Side-chain changes in a minibinder for a Fic/DOC family protein

A tyrosine in a loop, next to an arginine and close to a phenylalanine, marked the site examined on the target, a Fic/DOC family protein from Alphaproteobacteria. The binder was a helical minibinder of 76 residues. All structures and binding effects described here were inferred by computation, and none was observed experimentally.

Target sequence: MPVGSFDLKHLRAIHRHLFQDIFDWAGEIRTVEIAKGGNQFQFRRYIETGMADVHRRIVAAGFLRGLSATTFARHAGPIMGDVNYAHPFREGNGRTQLHCLRQLADQAGHALHLTRIAPAAWLHASKEAHFARYDAMGQAIASAIPR

Starting binder sequence: SEQEGKELAVVLRRAVGNHSKVMKPAELEEYLKDVIALVEMKIRQAPSPALEKLLKELEEHLEEAKKEAEEDRRRQ

In silico complex, binder last:
């Protein structure tokens, strides 16, 4: 899994790694506007700006190091929710995001087990986060970190 | 529904707030025009007091961004 600085370049590298044998556009930022259930994701034109804001917040928070698992999850929720709003790829945003989240947790000293996050729970948390309700995402992240 | 309008208003208000911190005035002007166009479309589909309030806030923000972009051009 490619390592990086948790910016859009890093997300693109992860997406390419995961999907290079599935999509000929793996690692490419989408060229179309997308919506899910009538809810608009970030304008294609502003994906880079949105991801730069997320990256700035990760850096300003010291990559969430020095936090308990509970506090890490609470702060990671809004960050991951805003990555979901940016939605940089045509497909595979969720899986790319989860692998990025695992790397962020690992370097912060938290063993995050992706298999503990039920796909339905992540989908629900992502839908909630789209409307800036981040509690479910924080809870899903917290459930993935053993005590 | 009005609940959907309230939810969209929250999302867009947060996104605008985040982007205002990093965008230059001319870029912010263009972004706010795009957001306003989206909000106007959503209001036409389903009237919403929350979206009407957001639209007014966005229009005020756009006017501020236009003034700052004009000032930046004069300094160059």
């Amino acid at each position: 899994m490619p390592v990086g600085s948790f910016d859009l370049k890093h997300l693109r590298a992860i997406h390419r790694h995961l999907f290079q044998d599935i999509f000929d556009w793996a690692g490419e930022i989408r060229t179309v506007e997308i919506a899910k259930g009538g809810n608009q994701f970030q304008f294609r034109r502003y994906i880079e700006t949105g991801m730069a804001d997320v990256h700035r917040r990760i850096v300003a928070a010291g990559f969430l190091r020095g936090l308990s698992a509970t506090t890490f999850a609470r702060h990671a929720g809004p960050i991951m929710g805003d990555v979901n709003y940016a939605h940089p790829f045509r497909e595979g945003n969720g899986r790319t995001q989860l692998h990025c989240l695992r790397q962020l947790a690992d370097q912060a000293g938290h063993a995050l087990h992706l298999t503990r996050i039920a796909p339905a729970a992540w989908l629900h948390a992502s839908k909630e986060a789209h409307f800036a309700r981040y509690d479910a995402m924080g809870q899903a992240i917290a459930s993935a970190i053993p005590r | 529904s009005e609940q959907e309008g309230k939810e969209l208003a929250v999302v867009l208000r947060r996104a605008v707030g985040n982007h205002s911190k990093v965008m230059k005035p001319a870029e912010l002007e263009e972004y706010l025009k795009d957001v306003i166009a989206l909000v106007e479309m959503k209001i036409r589909q389903a009237p919403s007091p929350a979206l009407e309030k957001l639209l007014k806030e966005l229009e005020e923000h756009l006017e501020e961004a236009k003034k700052e972009a004009e000032e930046d051009r004069r300094r160059q």

The loop tyrosine was target Y46. In the starting model, binder M23 and Y31 packed against it, while D34, on the second binder helix, hydrogen bonded to it and formed a salt bridge with target R45. Binder L38 lay on target Q40 and F43. The first binder helix ran across the rest of the site, with E7 and V11 on target F131, R14 paired with target D82, and N18, H19 and K21 near target D53, T49 and R56, respectively. Each candidate was made from, and compared with, the best design so far, termed the baseline.

With V11Y in place, the binder was predicted to underperform the baseline by a wide margin. V11, on the first helix, had packed between target Y85 and F131. The candidate could not be placed on the target with confidence, so its contacts were unknown, but a tyrosine may have been too bulky for the space between those rings.

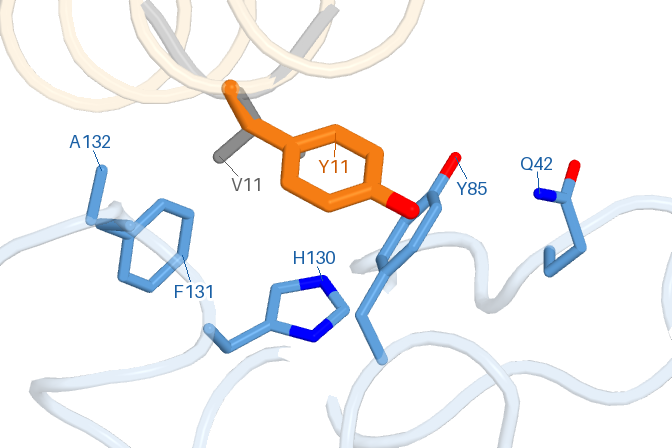
V11Y laid onto the earlier pose near target Y85, H130 and F131, with the old side chain gray, the new one orange and target residues blue. These views use one predicted model apiece and draw its polar contacts as dashes; the description keeps to bonds found in a majority of the models.

The computed outcome for R14M with L38F, relative to the baseline, was a large loss. R14 had formed a salt bridge with target D82 and a hydrogen bond with target Y134, neither of which methionine could reproduce. L38 had rested on target Q40 and F43. No reliable pose emerged, and the loss could not be assigned to either change.

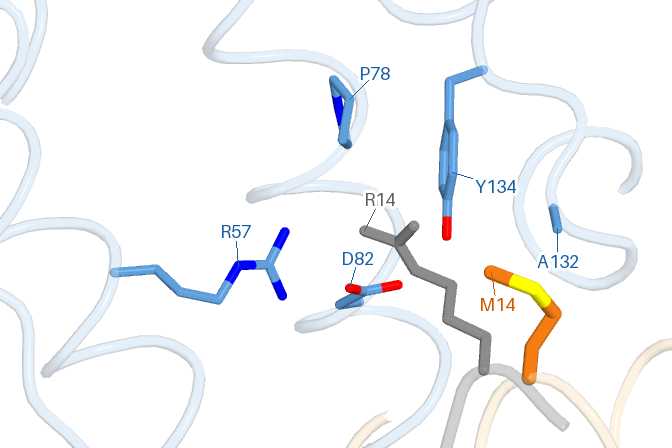
R14M near target D82, A132 and Y134.

Against the baseline, R14Y was predicted to be about equivalent. The tyrosine gave up the salt bridge but hydrogen bonded to target D82 and Y134, and packed on both and on target A132. Elsewhere, binder V11 reached target H130, while binder E7 lost its salt bridge with target R133. A positive charge thus seemed dispensable at position 14 if the side chain could still pack and donate a hydrogen bond. R14 was retained.

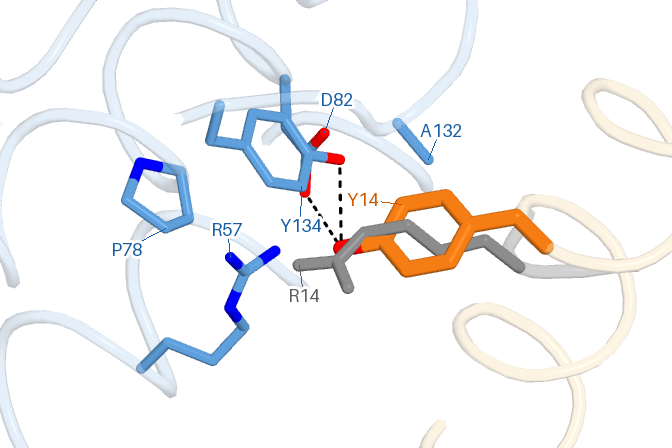
R14Y near target D82, A132 and Y134.

With V11D in place, the binder appeared in the model to fall far short of the baseline. No trustworthy pose was obtained. Aspartate is close to valine in size, but burying its charge against target Y85 and F131 would carry a high cost in lost hydration. Together with V11Y, this suggested that the position needed to be both compact and nonpolar.

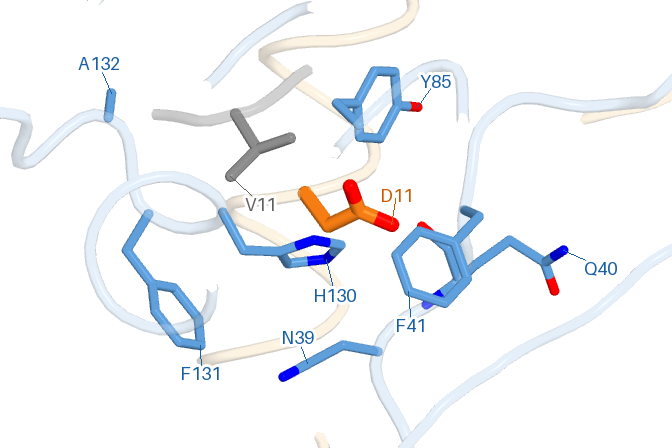
V11D near target Y85, H130 and F131.

The predicted outcome for E30K, measured against the baseline, was no real difference. E30, on the second helix, had only grazed target R45 and Y46. The lysine brought a positive charge near R45, and binder K42 lost a hydrogen bond to the backbone of target G38. Side chain 30 probably lay far enough toward solvent for the repulsion to matter little. The change was not kept.

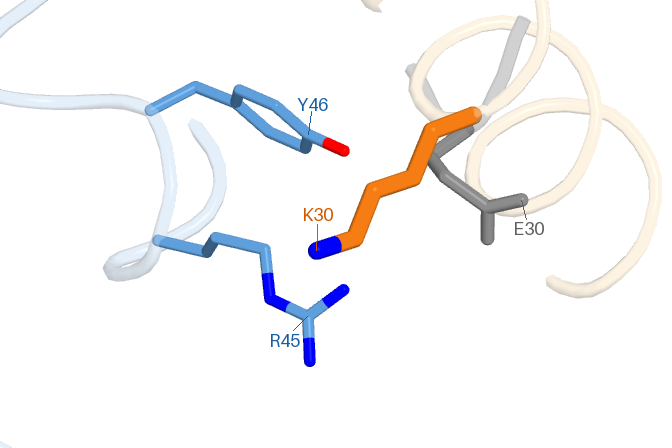
E30K near target R45 and Y46.

Y31W was computed to be far weaker than the baseline. Y31 had packed its ring on target Y46 and hydrogen bonded to that residue through its own backbone. Tryptophan preserved aromatic character, yet the binding mode became uncertain. The larger, differently shaped ring may not have fitted against the target loop.

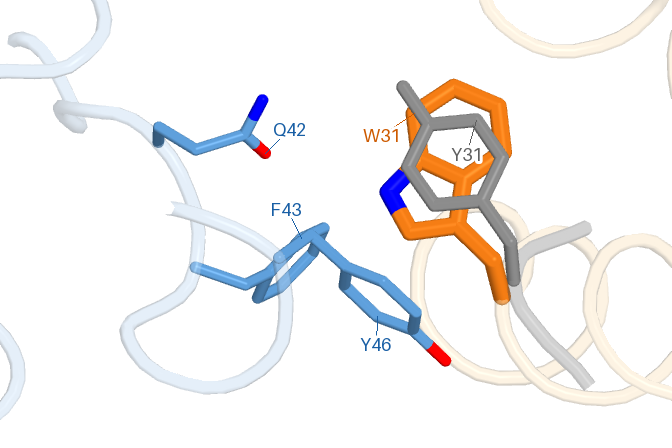
Y31W laid onto the earlier pose near target Q42, F43 and Y46.

With V35F in place, the binder was expected to do much worse than the baseline. V35, on the second helix, had made only glancing contact with target F43, and the candidate had no well-defined pose. So light a contact did not explain the loss. A phenyl ring may have crowded the interface or disturbed the packing of the binder helices.

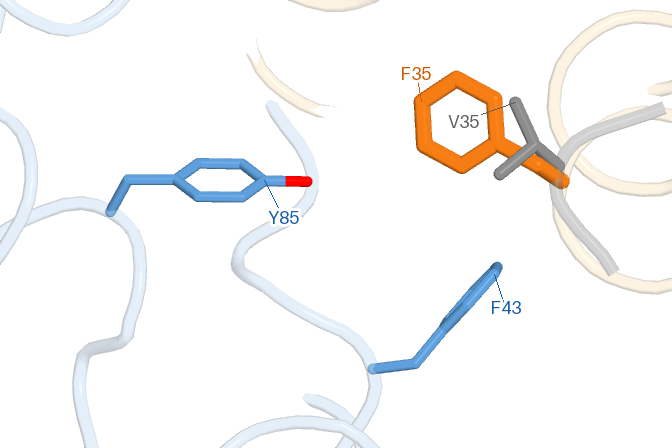
V35F near target F43 and Y85.

For K21V, the predicted outcome relative to the baseline was a gain. K21, toward the end of the first helix, had held its positive charge close to target R56, whereas valine merely brushed that arginine. The backbone of binder E30 also gained a hydrogen bond to target Y46, and binder N18 stopped packing on target D53. Relief of charge repulsion was the likeliest explanation. This candidate became the baseline.

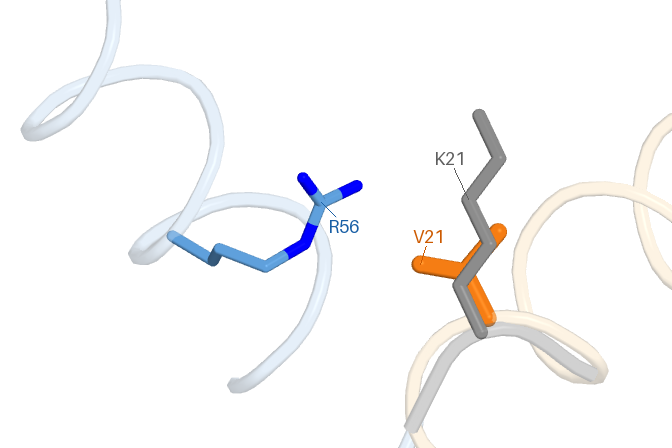
K21V near target R56.

Compared with that baseline, V22H with Y31L was predicted to be far weaker. V22 had packed on target D53 and R56, and Y31 on target F43 and Y46. The pair put a larger, polar ring at one position and removed an aromatic ring from the other. Without a credible pose or separate variants, their effects could not be distinguished.

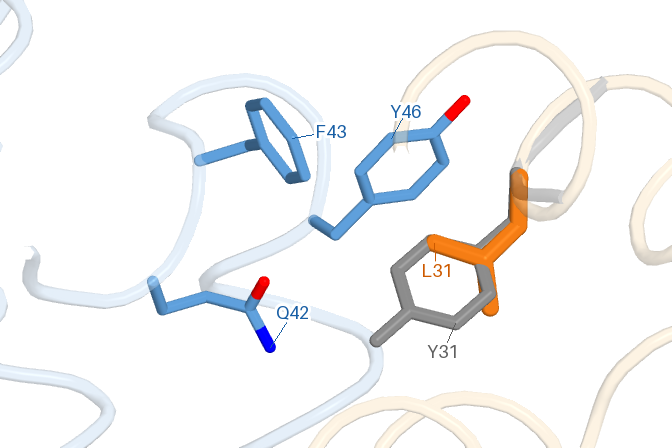
Y31L laid onto the earlier pose near target Q42, F43 and Y46.

With H19I and L38F in place, the binder was predicted to outbind the baseline by a wide margin. H19 had hydrogen bonded to target Q42, whereas isoleucine packed on target T49 and G50, where the lack of a glycine side chain leaves helix surface open to a nonpolar group. L38 had by then packed only on target F43, and phenylalanine covered Q40 as well, although binder Y31 lost its contact with F43. Better packing at either position could have produced the gain. The result did show that F38, earlier paired with R14M, was compatible with a strong modelled interface. Both changes were carried forward.

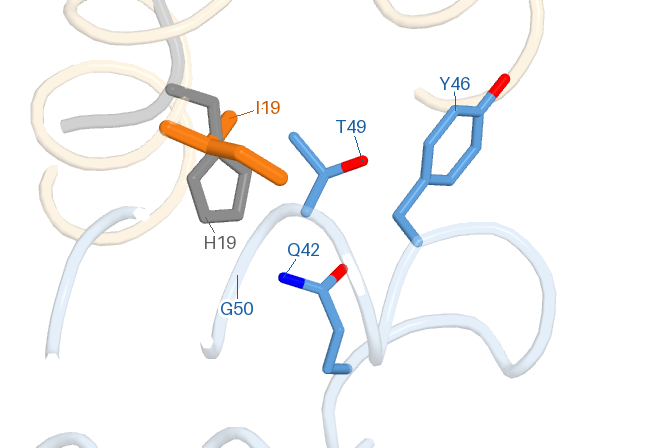
H19I near target Q42, Y46, T49 and G50.

The modelled outcome for N18K, with the new baseline as the point of comparison, was a loss. N18 had by this stage formed a hydrogen bond with target D82. Lysine packed on D82 and made a salt bridge with it, but also approached target R57. Repulsion from that arginine may have outweighed the new ion pair, particularly as binder R14 already offered D82 a positive partner.

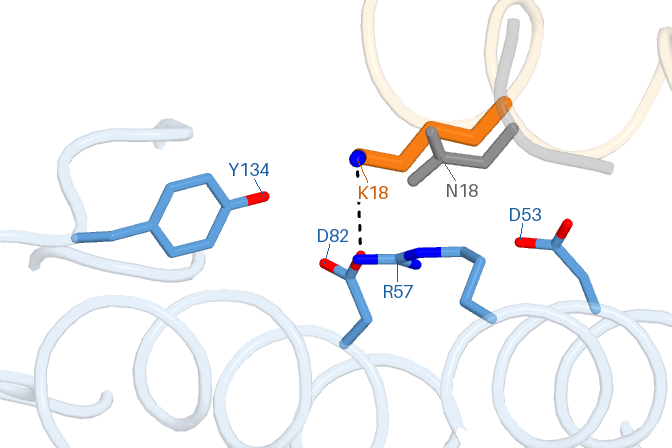
N18K near target D53, R57, D82 and Y134.

V10A was predicted to be weaker than the baseline. V10, on the first helix, had lightly touched target F131 and A132, and alanine kept no consistent contact with the target. The valine may have helped to cover the edge of the aromatic patch, although such marginal contacts explained the loss only in part.

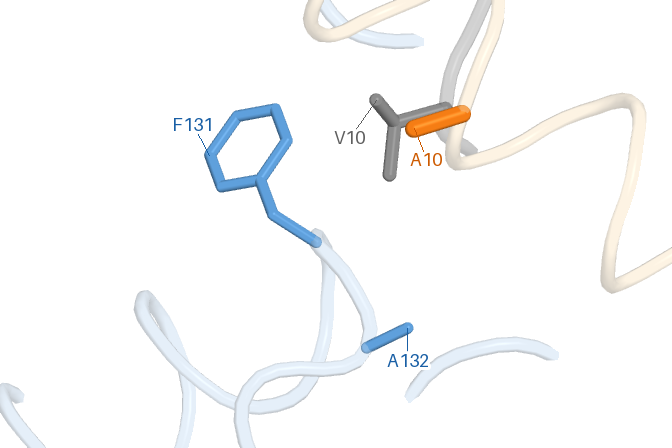
V10A near target F131 and A132.

With D34N in place, the binder was computed to fall well below the baseline, a large loss. Asparagine kept the hydrogen bond to target Y46 but lost both the packing on that ring and the salt bridge with target R45. Because the two side chains are nearly identical in shape, the result pointed to the negative charge as the important feature.

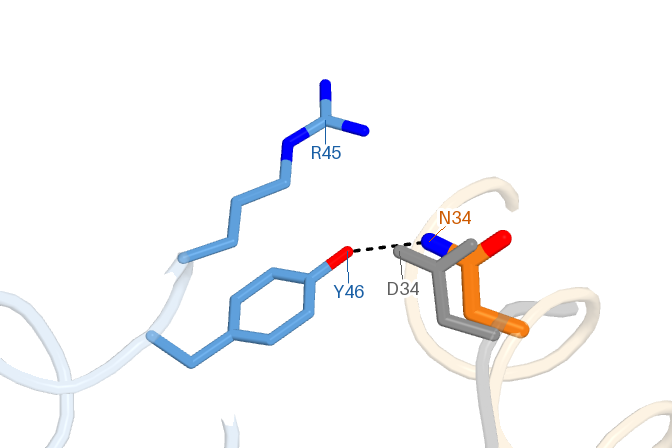
D34N near target R45 and Y46.

The expected outcome for E30L, relative to the baseline, was essentially no change. In this baseline E30 had formed a salt bridge with target R45, while leucine only skimmed target Y46. Glutamate, lysine and leucine had now all been tolerated here, which suggested that D34 was the partner that mattered for R45. E30 stayed.

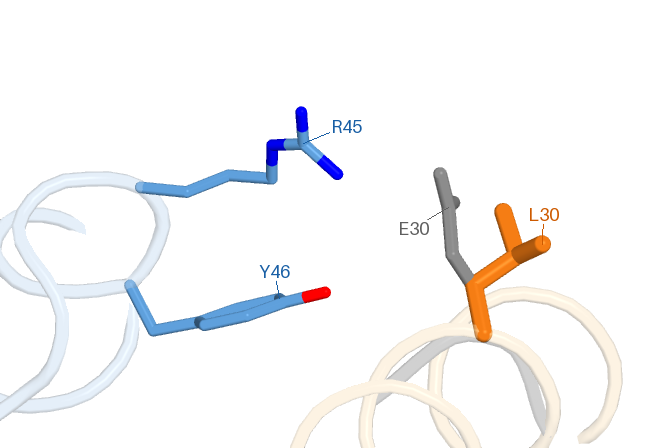
E30L near target R45 and Y46.

Against the baseline, Y31Q was predicted to be far weaker. Glutamine replaced the ring that had packed on target Y46 with a flexible polar side chain, and no dependable pose was found. Since tryptophan had also fared poorly, as had leucine in a pair, the position seemed to depend on the particular size and shape of tyrosine.

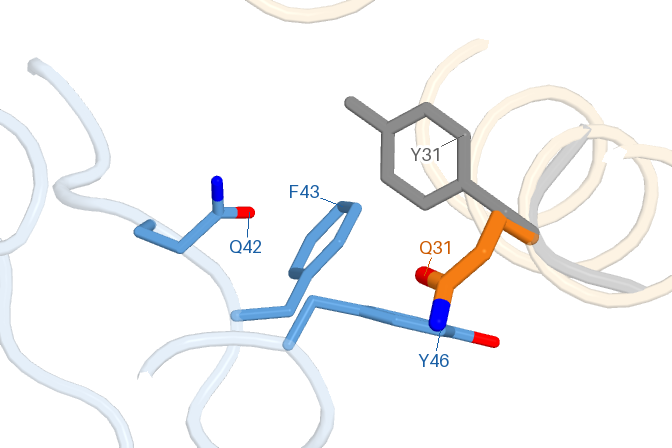
Y31Q laid onto the earlier pose near target Q42, F43 and Y46.

With R14Q and V35K in place, the binder was predicted to underperform the baseline severely. R14 had engaged target D82, A132 and Y134, and V35 had packed on target F43. Glutamine was shorter than arginine and uncharged, while lysine put a charge beside an aromatic ring. The pose was unresolved, and either change could have been responsible.

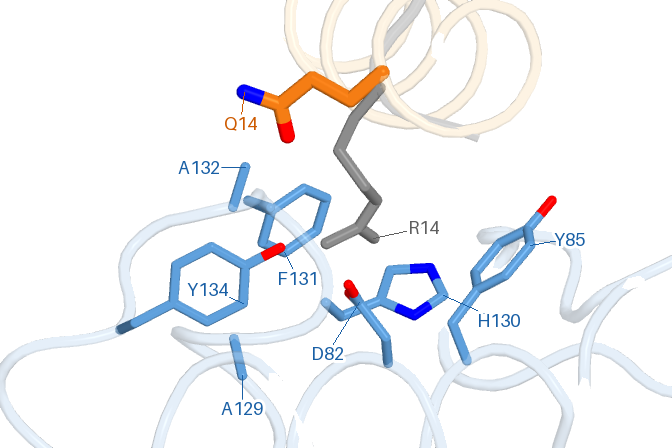
R14Q laid onto the earlier pose near target D82, A132 and Y134.

The computed outcome for L12Y, set against the baseline, was a gain. L12, on the first helix, had just reached target Y85. Tyrosine extended to target Q40 and F43 as well, though all these contacts were light, and binder V35 ceased to pack on F43. The ring may have filled space at the edge of the interface, but the contacts did not clearly account for the improvement. L12Y joined the baseline.

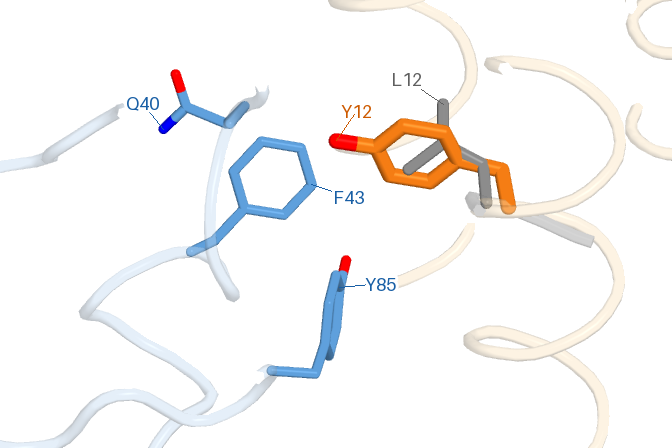
L12Y near target Q40, F43 and Y85.

E7L with V21H was predicted to be equivalent to the updated baseline. Leucine packed on target F131 as glutamate had, and histidine packed on target R56 as valine had. Binder V22 gained contact with target T49. Both positions appeared tolerant, although opposing effects could not be excluded. Neither change was adopted.

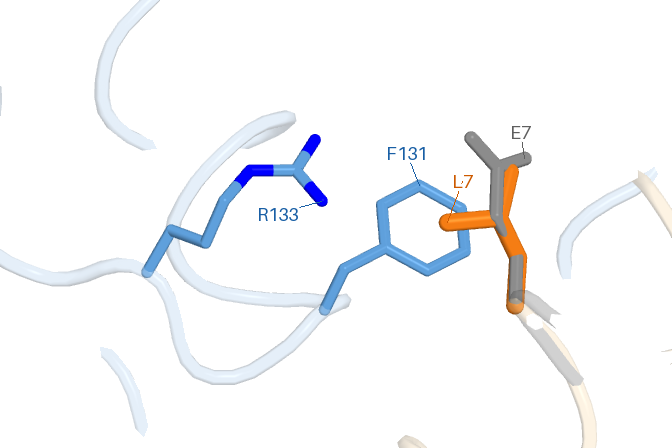
E7L near target F131 and R133.

With V21H and E64K in place, the binder appeared by prediction to match the baseline. Histidine again packed on target R56, and binder V22 again reached target T49. Position 64, on the third helix, had no lasting target contact as either glutamate or lysine. As histidine is mostly neutral, the result fitted the idea that position 21 chiefly needed to avoid a positive charge. The baseline was unchanged.

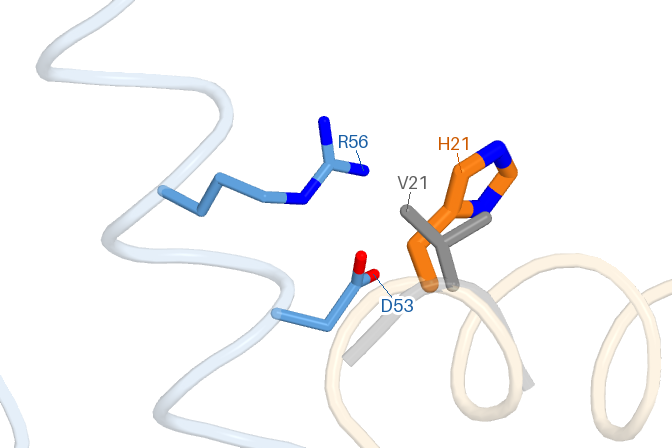
V21H near target D53 and R56.

The best design overall carried L12Y, H19I, K21V and L38F. It was predicted to bind far better than the starting design, with a confidently modelled interface.

Final binder sequence: SEQEGKELAVVYRRAVGNISVVMKPAELEEYLKDVIAFVEMKIRQAPSPALEKLLKELEEHLEEAKKEAEEDRRRQ

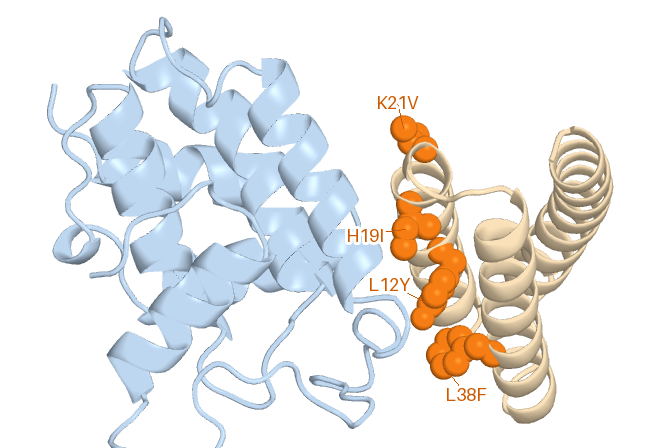
The final complex, with the target pale blue, the binder pale orange and the side chains that differ from the start shown as orange spheres.

Taken together, the predictions favored a binder that engaged the target loop with tyrosine at position 31, against Y46, and a negative charge at position 34, against R45. Across the site, they favored a compact nonpolar residue at position 11, against target Y85, H130 and F131, with valine preferred to alanine at position 10. Position 14 suited arginine or tyrosine, both able to hydrogen bond to target D82 and Y134, and position 18 suited neutral asparagine. Isoleucine at 19, over target T49 and G50, and phenylalanine at 38, over target Q40 and F43, were favored as a pair. An uncharged residue at 21 and tyrosine at 12 each improved predicted binding.

The predictions disfavored lysine at binder positions 18 and 21, near target R57 and R56, as well as bulk or negative charge at 11, phenylalanine at 35, neutralizing D34 and every tested replacement of Y31. Position 30 offered the most freedom, and positions 7 and 64 also seemed tolerant, though they were changed only in combination.